Interviewer: The target is an SCP-like extracellular protein from Alphaproteobacteria: MRILPVLAVLLLATPAAAQEPFASRVLDAHNSERAAVGTAPLTWSEPLERDAQAWAETLARKGGGLEHADQRGQGENLWMGPANAYSVEQMVAGWAAEKRYYSPGVFADVVQSGNVVGHYTQIVWRSTTEVGCAVARAAENEVLVCRYGPPGNYIGKTAY

The starting nanobody, numbered sequentially along its chain, is: EVQLVESGGGVVQPGGSLRLSCVASRITFSPSLAAWYRQTPGNQRDWLATIDHFGLTAYADSVKGRFTVSRDNAKNTVYLQMNSLRPEDTALYYCRDFYYGYWGQGTLVTVSS

This is the structural model for those sequences.
């Protein structure tokens, strides 16, 4: 009587780098800014992406202005503009352009007299390790939501 | 009360020019992406141009090269310079703020001989 060998099925973990073209484009735009200031690259988070999708769809359906979600334990960047007019790279570049007003060694200010820096500081925030983003469209509008973990932009802290 | 107020509309001949203004009260256009739209009766609003708070612009193909959007943050104002106007540019023109989500009341532009 021959004992049959037990075939061990090796479950190979899929590489975290297998991302959608959208996710790769968003991630590259963030990590280009992080490389410029010496913070470690972000990795993509599907849970954050799902949360971002839900909020982007909510904002697109409402049709109003930007409104932060009740995002417990997540950072959030928001963009709204005309549909089919901007690439995701251009949207992220719009956030990153705030760097002209940011100096390391001061706390991150979200809003002050036309000197909004909070989108940029979240992009480069040293202790943030993950990002997930989504776009939703309704009628003429397009909404981008990005969620970050751990959240950045703590008052009294520097981004890098 | 927040208001976006457009002005500068009127009647002009084909090939003419107009400059529209949009002044905001009780909000600032910074940090907003501001936009111009137009609408003809029975149709959806058409996006024309945007300008961000750094002055970066984008245009719909239908107006690229003829229309120029600009801003003056000290006056809390966004402008639309419209050149080489055509009869199909006849519409009600609106400004919009994407950060707060307000629309102006519109200003009428009529292009006819």
């Amino acid at each position: 009587m021959r004992i049959l060998p037990v075939l061990a099925v090796l479950l190979l973990a899929t590489p975290a780098a297998a991302q959608e073209p959208f996710a790769s484009r968003v991630l590259d735009a963030h990590n280009s800014e992080r490389a410029a200031v010496g913070t470690a690259p972000l990795t993509w988070s599907e849970p954050l992406e799902r949360d971002a999708q839900a909020w982007a769809e909510t904002l697109a359906r409402k049709g109003g202005g930007l409104e932060h979600a009740d995002q417990r334990g997540q950072g959030e960047n928001l963009w709204m503009g005309p549909a089919n007019a901007y690439s995701v790279e251009q949207m992220v570049a719009g956030w990153a352009a705030e760097k002209r007003y940011y100096s390391p060694g001061v706390f991150a200010d979200v809003v002050q007299s036309g000197n909004v820096v909070g989108h940029y500081t979240q992009i480069v925030w040293r202790s943030t390790t993950e990002v997930g983003c989504a776009v939703a469209r309704a009628a003429e509008n397009e909404v981008l939501v990005c969620r970050y973990g751990p959240p950045g932009n703590y008052i009294g802290k520097t981004a890098y | 009360e927040v208001q976006l107020v457009e002005s500068g509309g009127g009647v002009v001949q084909p090939g003419g020019s107009l400059r529209l203004s949009c002044v905001a009260s009780r909000i600032t256009f910074s940090p907003s992406l501001a936009a111009w739209y137009r609408q003809t009766p029975g149709n959806q609003r058409d996006w024309l141009a945007t300008i961000d708070h750094f002055g970066l612009t984008a245009y719909a193909d239908s107006v690229k090269g003829r229309f120029t959007v600009s801003r003056d943050n000290a006056k809390n104002t966004v402008y639309l310079q419209m050149n080489s106007l055509r009869p199909e540019d006849t519409a009600l023109y609106y400004c919009r703020d994407f950060y707060y989500g307000y629309w102006g009341q519109g200003t009428l532009v009529t292009v006819s001989s």

Designer: Nothing here is measured; every structure and every effect on binding is a model's prediction.

Interviewer: True or false: with Leu33 to Gln and Phe54 to Ser, the nanobody binds about as well as before?

Designer: False; it is predicted to bind worse, so the start remains the running best. In CDR1, Gln33 trades leucine's packing on target Tyr86 for contact with target Trp79 and a hydrogen bond to the Met80 backbone. In CDR2, Phe54 lies against target Ala97, Arg100 and Tyr101, a patch serine hardly reaches. Binder Thr50 also loses its hydrogen bond to target Tyr86, and new ones from binder His53 and Phe98 apparently don't compensate.

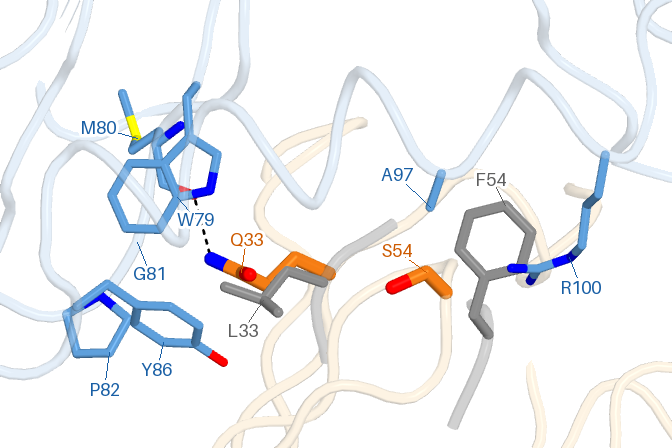
Leu33 to Gln and Phe54 to Ser near target Trp79, Tyr86 and Arg100, with old side chains gray, new ones orange and target residues blue. The close-ups each come from a single predicted structure, whose polar contacts are dashed; the description keeps to bonds found in a majority of the models.

Interviewer: Does Leu33 to Gln with Thr57 to Pro make a stronger binder or a weaker one?

Designer: A weaker one, by prediction, so neither is kept. Gln33 makes the same trade, and binder Thr50 again loses its bond. In CDR2, Thr57 has no steady contact and proline only grazes target Tyr86, seemingly offering little in return.

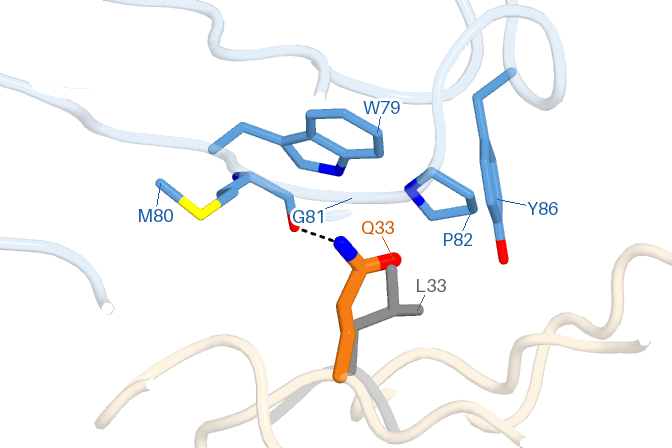
Leu33 to Gln beside target Trp79, Met80 and Tyr86.

Interviewer: Is Ser30 to Gln with Leu33 to Gln tolerated without loss of affinity?

Designer: Yes, and predicted affinity even improves, making this the running best. Gln33 now hydrogen-bonds to target Trp79 as well as the Met80 backbone. Binder Thr50 still loses its bond, but binder Leu56 gains a backbone hydrogen bond to target Tyr86, and binder Ala58 meets target Ala85. Ser30 brushes target Gly114, whereas Gln30 has no lasting contact, so any contribution from it may be indirect.

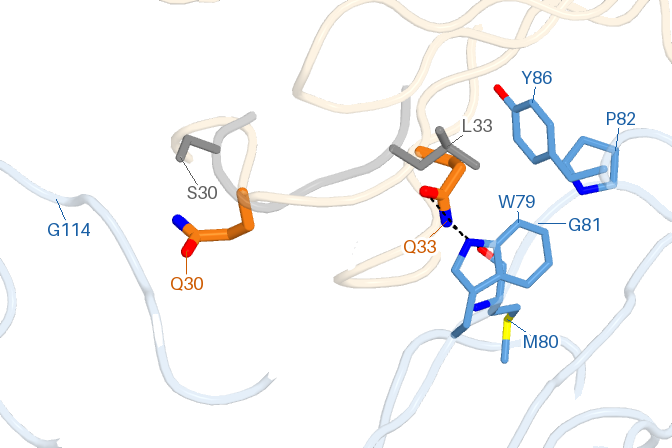
Ser30 to Gln and Leu33 to Gln with target Trp79, Met80, Tyr86 and Gly114.

Interviewer: Is binding diminished by Thr57 to Arg with Tyr100 to Thr?

Designer: Yes, greatly in the model, and both are dropped. Arg57 loses threonine's light touch on target Tyr86, and binder Ala58 leaves target Ala85. In CDR3, Tyr100 skims target Gly64 and Gly65, while threonine skims only Gly65. Such small changes don't explain so large a loss.

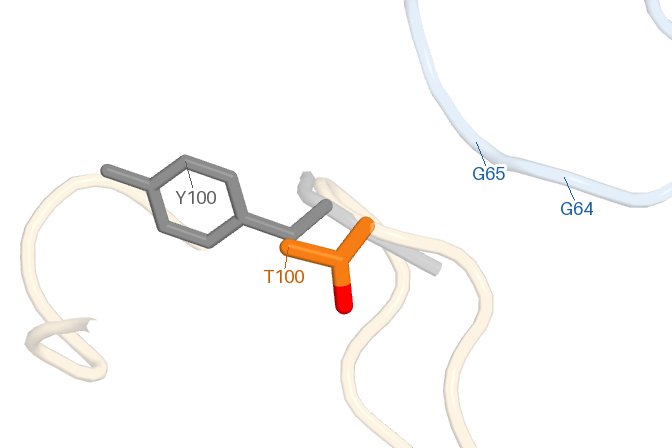
Tyr100 to Thr beside target Gly64 and Gly65.

Interviewer: Quick question: does Arg96 to Asn with Phe98 to Ile improve binding?

Designer: No, predicted binding is far worse. In the running best, CDR3's Arg96 hydrogen-bonds to target Asn141 and the backbone of Gly63 and Gly64, while binder Phe98 covers target Met80, Gly81 and Pro82. The variant cannot be placed reliably on the target, and either mutation could be responsible.

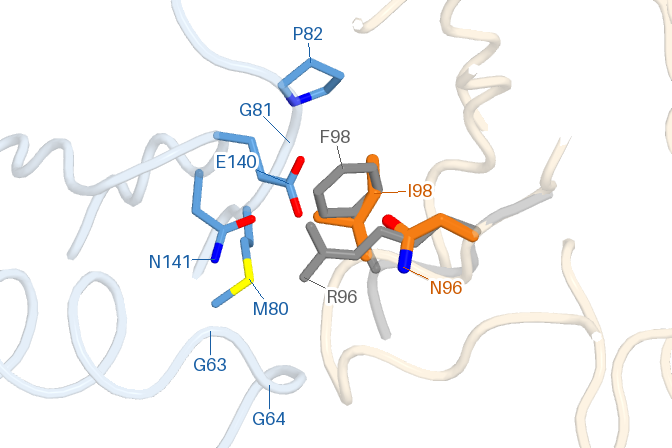
Arg96 to Asn and Phe98 to Ile, laid onto the earlier pose, near target Gly64, Met80, Pro82 and Asn141.

Interviewer: True or false: Arg96 to Gln alone leaves binding about the same?

Designer: False; it is predicted to bind far worse, with no dependable pose, so arginine stays. Changing this residue alone is enough to do the damage. Glutamine can donate hydrogen bonds, but it is shorter and uncharged, and probably cannot bridge the target's glycine loop and Asn141.

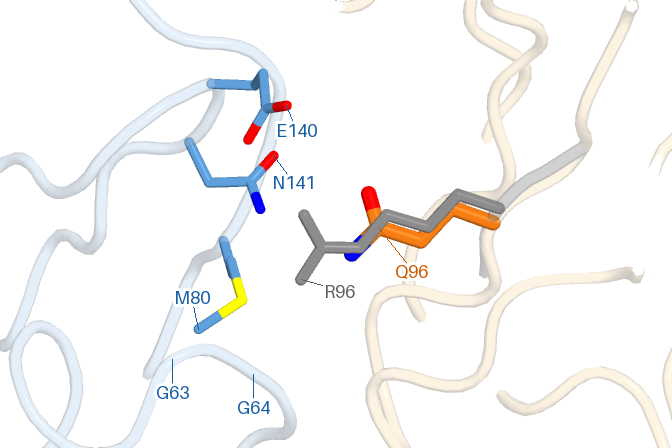
Arg96 to Gln with target Gly63, Gly64 and Asn141.

Interviewer: Stronger or weaker with Leu56 to His and Phe98 to Ser?

Designer: Much weaker, the model predicts, and no convincing pose emerges. Leu56 in CDR2 rests against target Tyr86 and Gln90, and binder Phe98 covers the target strand around Gly81. Both replacements are more polar, so lost hydrophobic packing is a plausible cause, though their effects can't be separated.

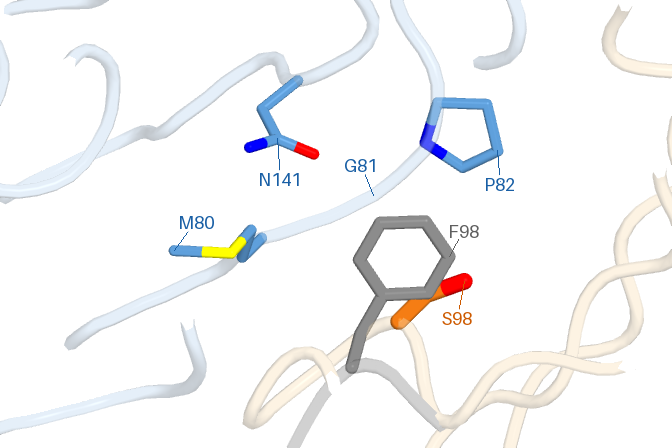
Phe98 to Ser, laid onto the earlier pose, beside target Met80, Gly81 and Pro82.

Interviewer: Are Ser32 to Lys, Thr50 to Ile, Phe54 to His and Leu56 to Gly tolerated together?

Designer: No, much of the predicted affinity is lost, and the nanobody sits differently. Position 32 moves from the edge of target Leu66 and Met80 to His68. Positions 50 and 56 abandon target Tyr86: Ile50 meets target Phe107 and Ile155, and Gly56 just reaches the latter. His54 lands on target Pro151 and Tyr154, away from the helix phenylalanine covers. Changing so much CDR2 packing may undermine the original pose. The running best stands.

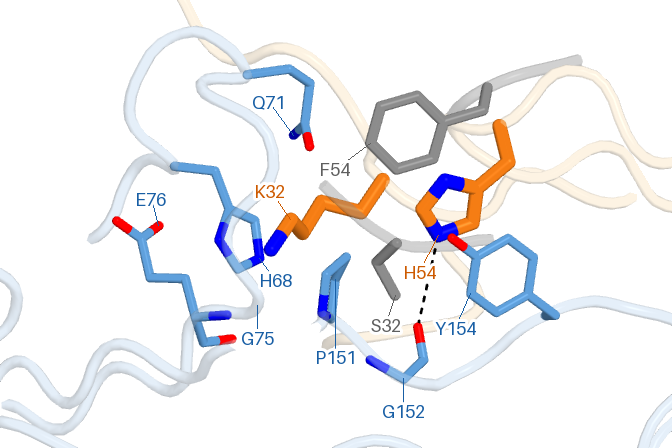
Phe54 to His and Ser32 to Lys near target His68, Pro151 and Tyr154, with the old binder laid onto the new pose.

Interviewer: Is binding diminished with Asp52 to Arg and Tyr99 to Asp?

Designer: Yes, sharply in the prediction, which finds no reliable pose. Asp52 in CDR2 lightly contacts target Tyr86, while Tyr99 in CDR3 lies against target Leu66, their backbones hydrogen-bonded. A bulky charge reversal at 52 or a charge beside that leucine could each be costly. Neither is kept.

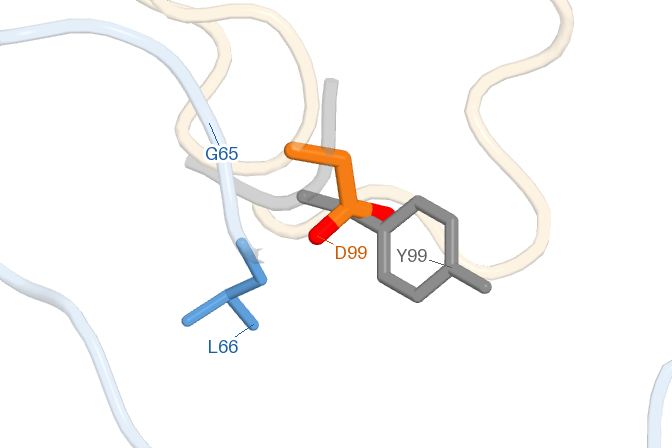
Tyr99 to Asp beside target Gly65 and Leu66.

Interviewer: Do Phe29 to Leu, Phe54 to Ser, Thr57 to Pro and Tyr99 to Leu make it bind better?

Designer: Yes, predicted binding goes up, and all four enter the running best. Leu99 preserves both the backbone bond and the packing with target Leu66, so a ring seems unnecessary there. Ser54 gives up close contact with the target helix, position 57 still grazes target Tyr86, and position 29 has no steady contact either way. Nearby, binder Thr50 gains a backbone hydrogen bond to target Tyr86, binder Asp52 settles against that tyrosine, and binder His53 meets target Trp95. CDR2 may be seated better, but no single mutation earns the credit. Ser54 and Pro57 both appear in earlier losing designs, so context seems to matter.

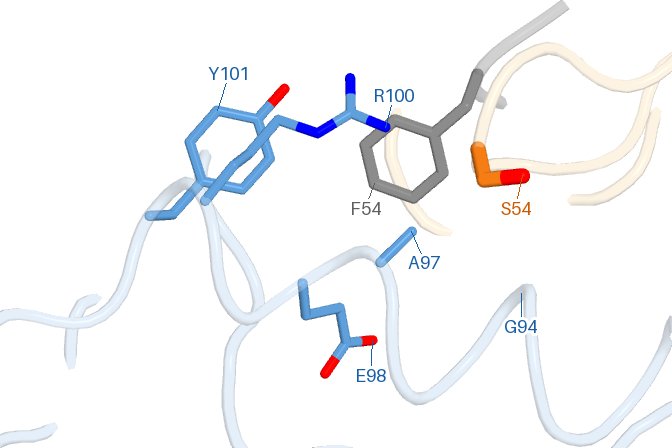
Phe54 to Ser with target Gly94, Ala97, Glu98, Arg100 and Tyr101.

Interviewer: True or false: Gln30 to Ile with Phe98 to Tyr about equals the running best?

Designer: False; computed binding is worse, and both are discarded. Ile30 presses on target Gly114, where glutamine only skims Gly114 through Val116. Tyr98 keeps phenylalanine's contacts with the target strand. Its added hydroxyl might be awkward to bury, but the contacts don't account for the decline.

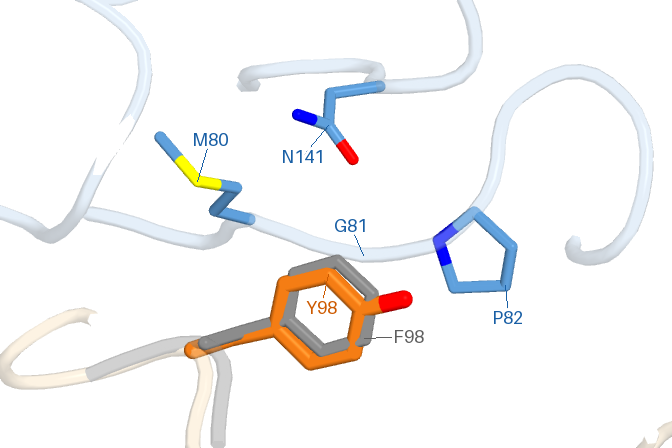
Phe98 to Tyr beside target Met80, Gly81, Pro82 and Asn141.

Interviewer: Which describes Arg96 to Ala with Gly101 to Asp: stronger or weaker?

Designer: Far weaker by prediction, without a trustworthy pose. Alanine cannot supply arginine's hydrogen bonds to target Gly63, Gly64 and Asn141, which fits the other losses at position 96. Aspartate may add trouble by placing a charge where binder Gly101 brushes target Gly64 and Gly65.

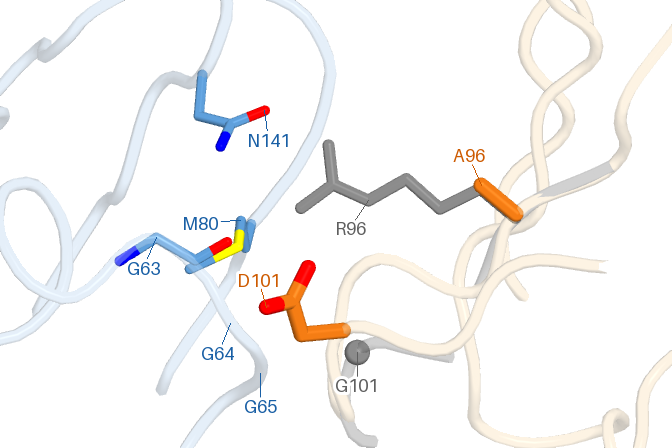
Arg96 to Ala and Gly101 to Asp, laid onto the earlier pose, near target Gly63, Gly64, Gly65 and Asn141.

Interviewer: Is His53 to Ser tolerated without loss of affinity?

Designer: Yes, and modelled affinity even rises, so it joins the running best. Histidine lies against target Gly94 and Trp95 and hydrogen-bonds to Glu98. Serine instead bonds to the backbone of target Gly94, perhaps letting CDR2 fit the helix more comfortably. Elsewhere, binder Gln30 gains packing on target Tyr101 and Val116, and binder Gln33 regains its hydrogen bond to target Trp79. This lone mutation gets the credit, though part of its effect may run through CDR1.

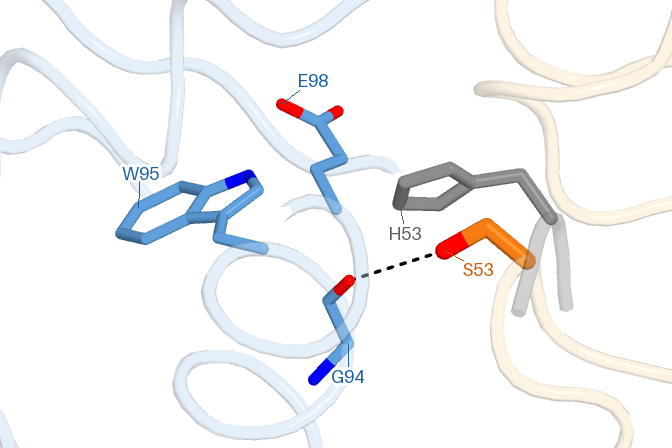
His53 to Ser with target Gly94, Trp95 and Glu98.

Interviewer: Is binding diminished by Gln33 to Met with Ser54 to Met?

Designer: Yes, the prediction has it diminished, so neither stays. Met33 contacts target Trp79 and Tyr86 but lacks glutamine's hydrogen bonds. Met54 covers target Ala97, Glu98, Arg100 and Tyr101, much more than serine does. Binder Arg45 even gains a salt bridge to target Glu140, among other new contacts. However, binder Gln30 loses its packing on target Tyr101 and Asn115 and its bond to the Val116 backbone. The CDR1 losses may outweigh the gains.

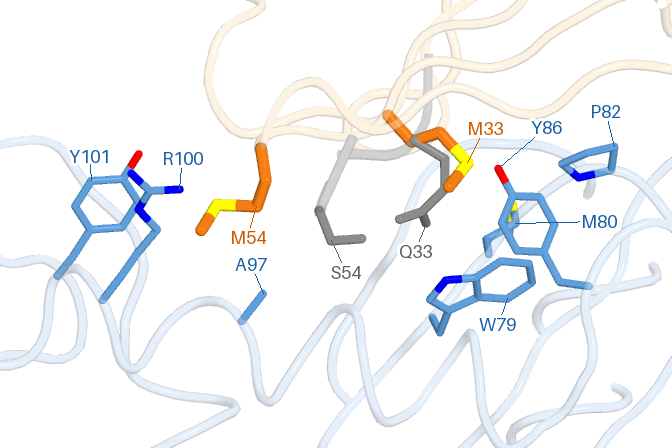
Gln33 to Met and Ser54 to Met near target Trp79, Tyr86, Ala97 and Tyr101.

Interviewer: Does Thr50 to Asn with Ser53 to Arg improve binding?

Designer: No, it is expected to bind far worse, and its placement is uncertain. Thr50 sits against target Pro82 and Tyr86, and Ser53 bonds to the backbone of target Gly94. Asparagine may pack less well and arginine may crowd the helix, but neither is tested alone.

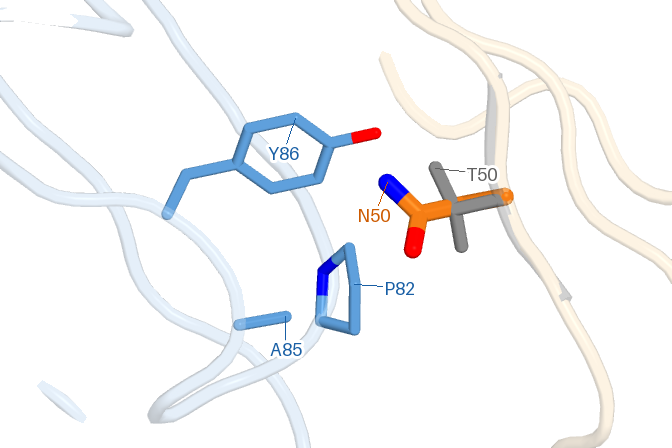
Thr50 to Asn, laid onto the earlier pose, beside target Pro82, Ala85 and Tyr86.

Interviewer: Which design is best overall?

Designer: The one carrying Phe29 to Leu, Ser30 to Gln, Leu33 to Gln, His53 to Ser, Phe54 to Ser, Thr57 to Pro and Tyr99 to Leu. It has a confidently modelled interface and is predicted to bind far better than the start: EVQLVESGGGVVQPGGSLRLSCVASRITLQPSQAAWYRQTPGNQRDWLATIDSSGLPAYADSVKGRFTVSRDNAKNTVYLQMNSLRPEDTALYYCRDFLYGYWGQGTLVTVSS

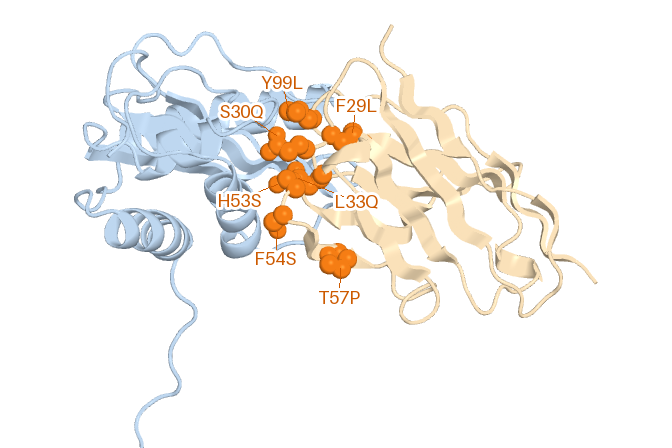
The final complex, with the target pale blue, the binder pale orange and side chains that differ from the start as orange spheres.

Interviewer: What does this target want from a binder?

Designer: In CDR3, the predictions favor Arg96 bridging target Gly64 and Asn141, Phe98 over the target's Met80 to Pro82 strand, and a hydrophobic residue such as Leu99 against target Leu66. In CDR1, they favor hydrogen-bonding glutamines: Gln33 for target Trp79 and Met80, and Gln30 for target Val116, which binder Pro31 also contacts. Binder Thr50, Asp52, Leu56 and Ala58 surround target Tyr86, framework Trp47 covers target Pro82 and Ala85, and a small, polar Ser53 suits the backbone of target Gly94.

The clearest evidence is for keeping Arg96 and choosing Ser53, since both rest on single mutations. More tentatively, the predictions argue against replacing the binder's Phe98, Thr50 or Leu56, putting a charge at 53 or 99, or trading CDR1's hydrogen bonds for extra hydrophobic contact.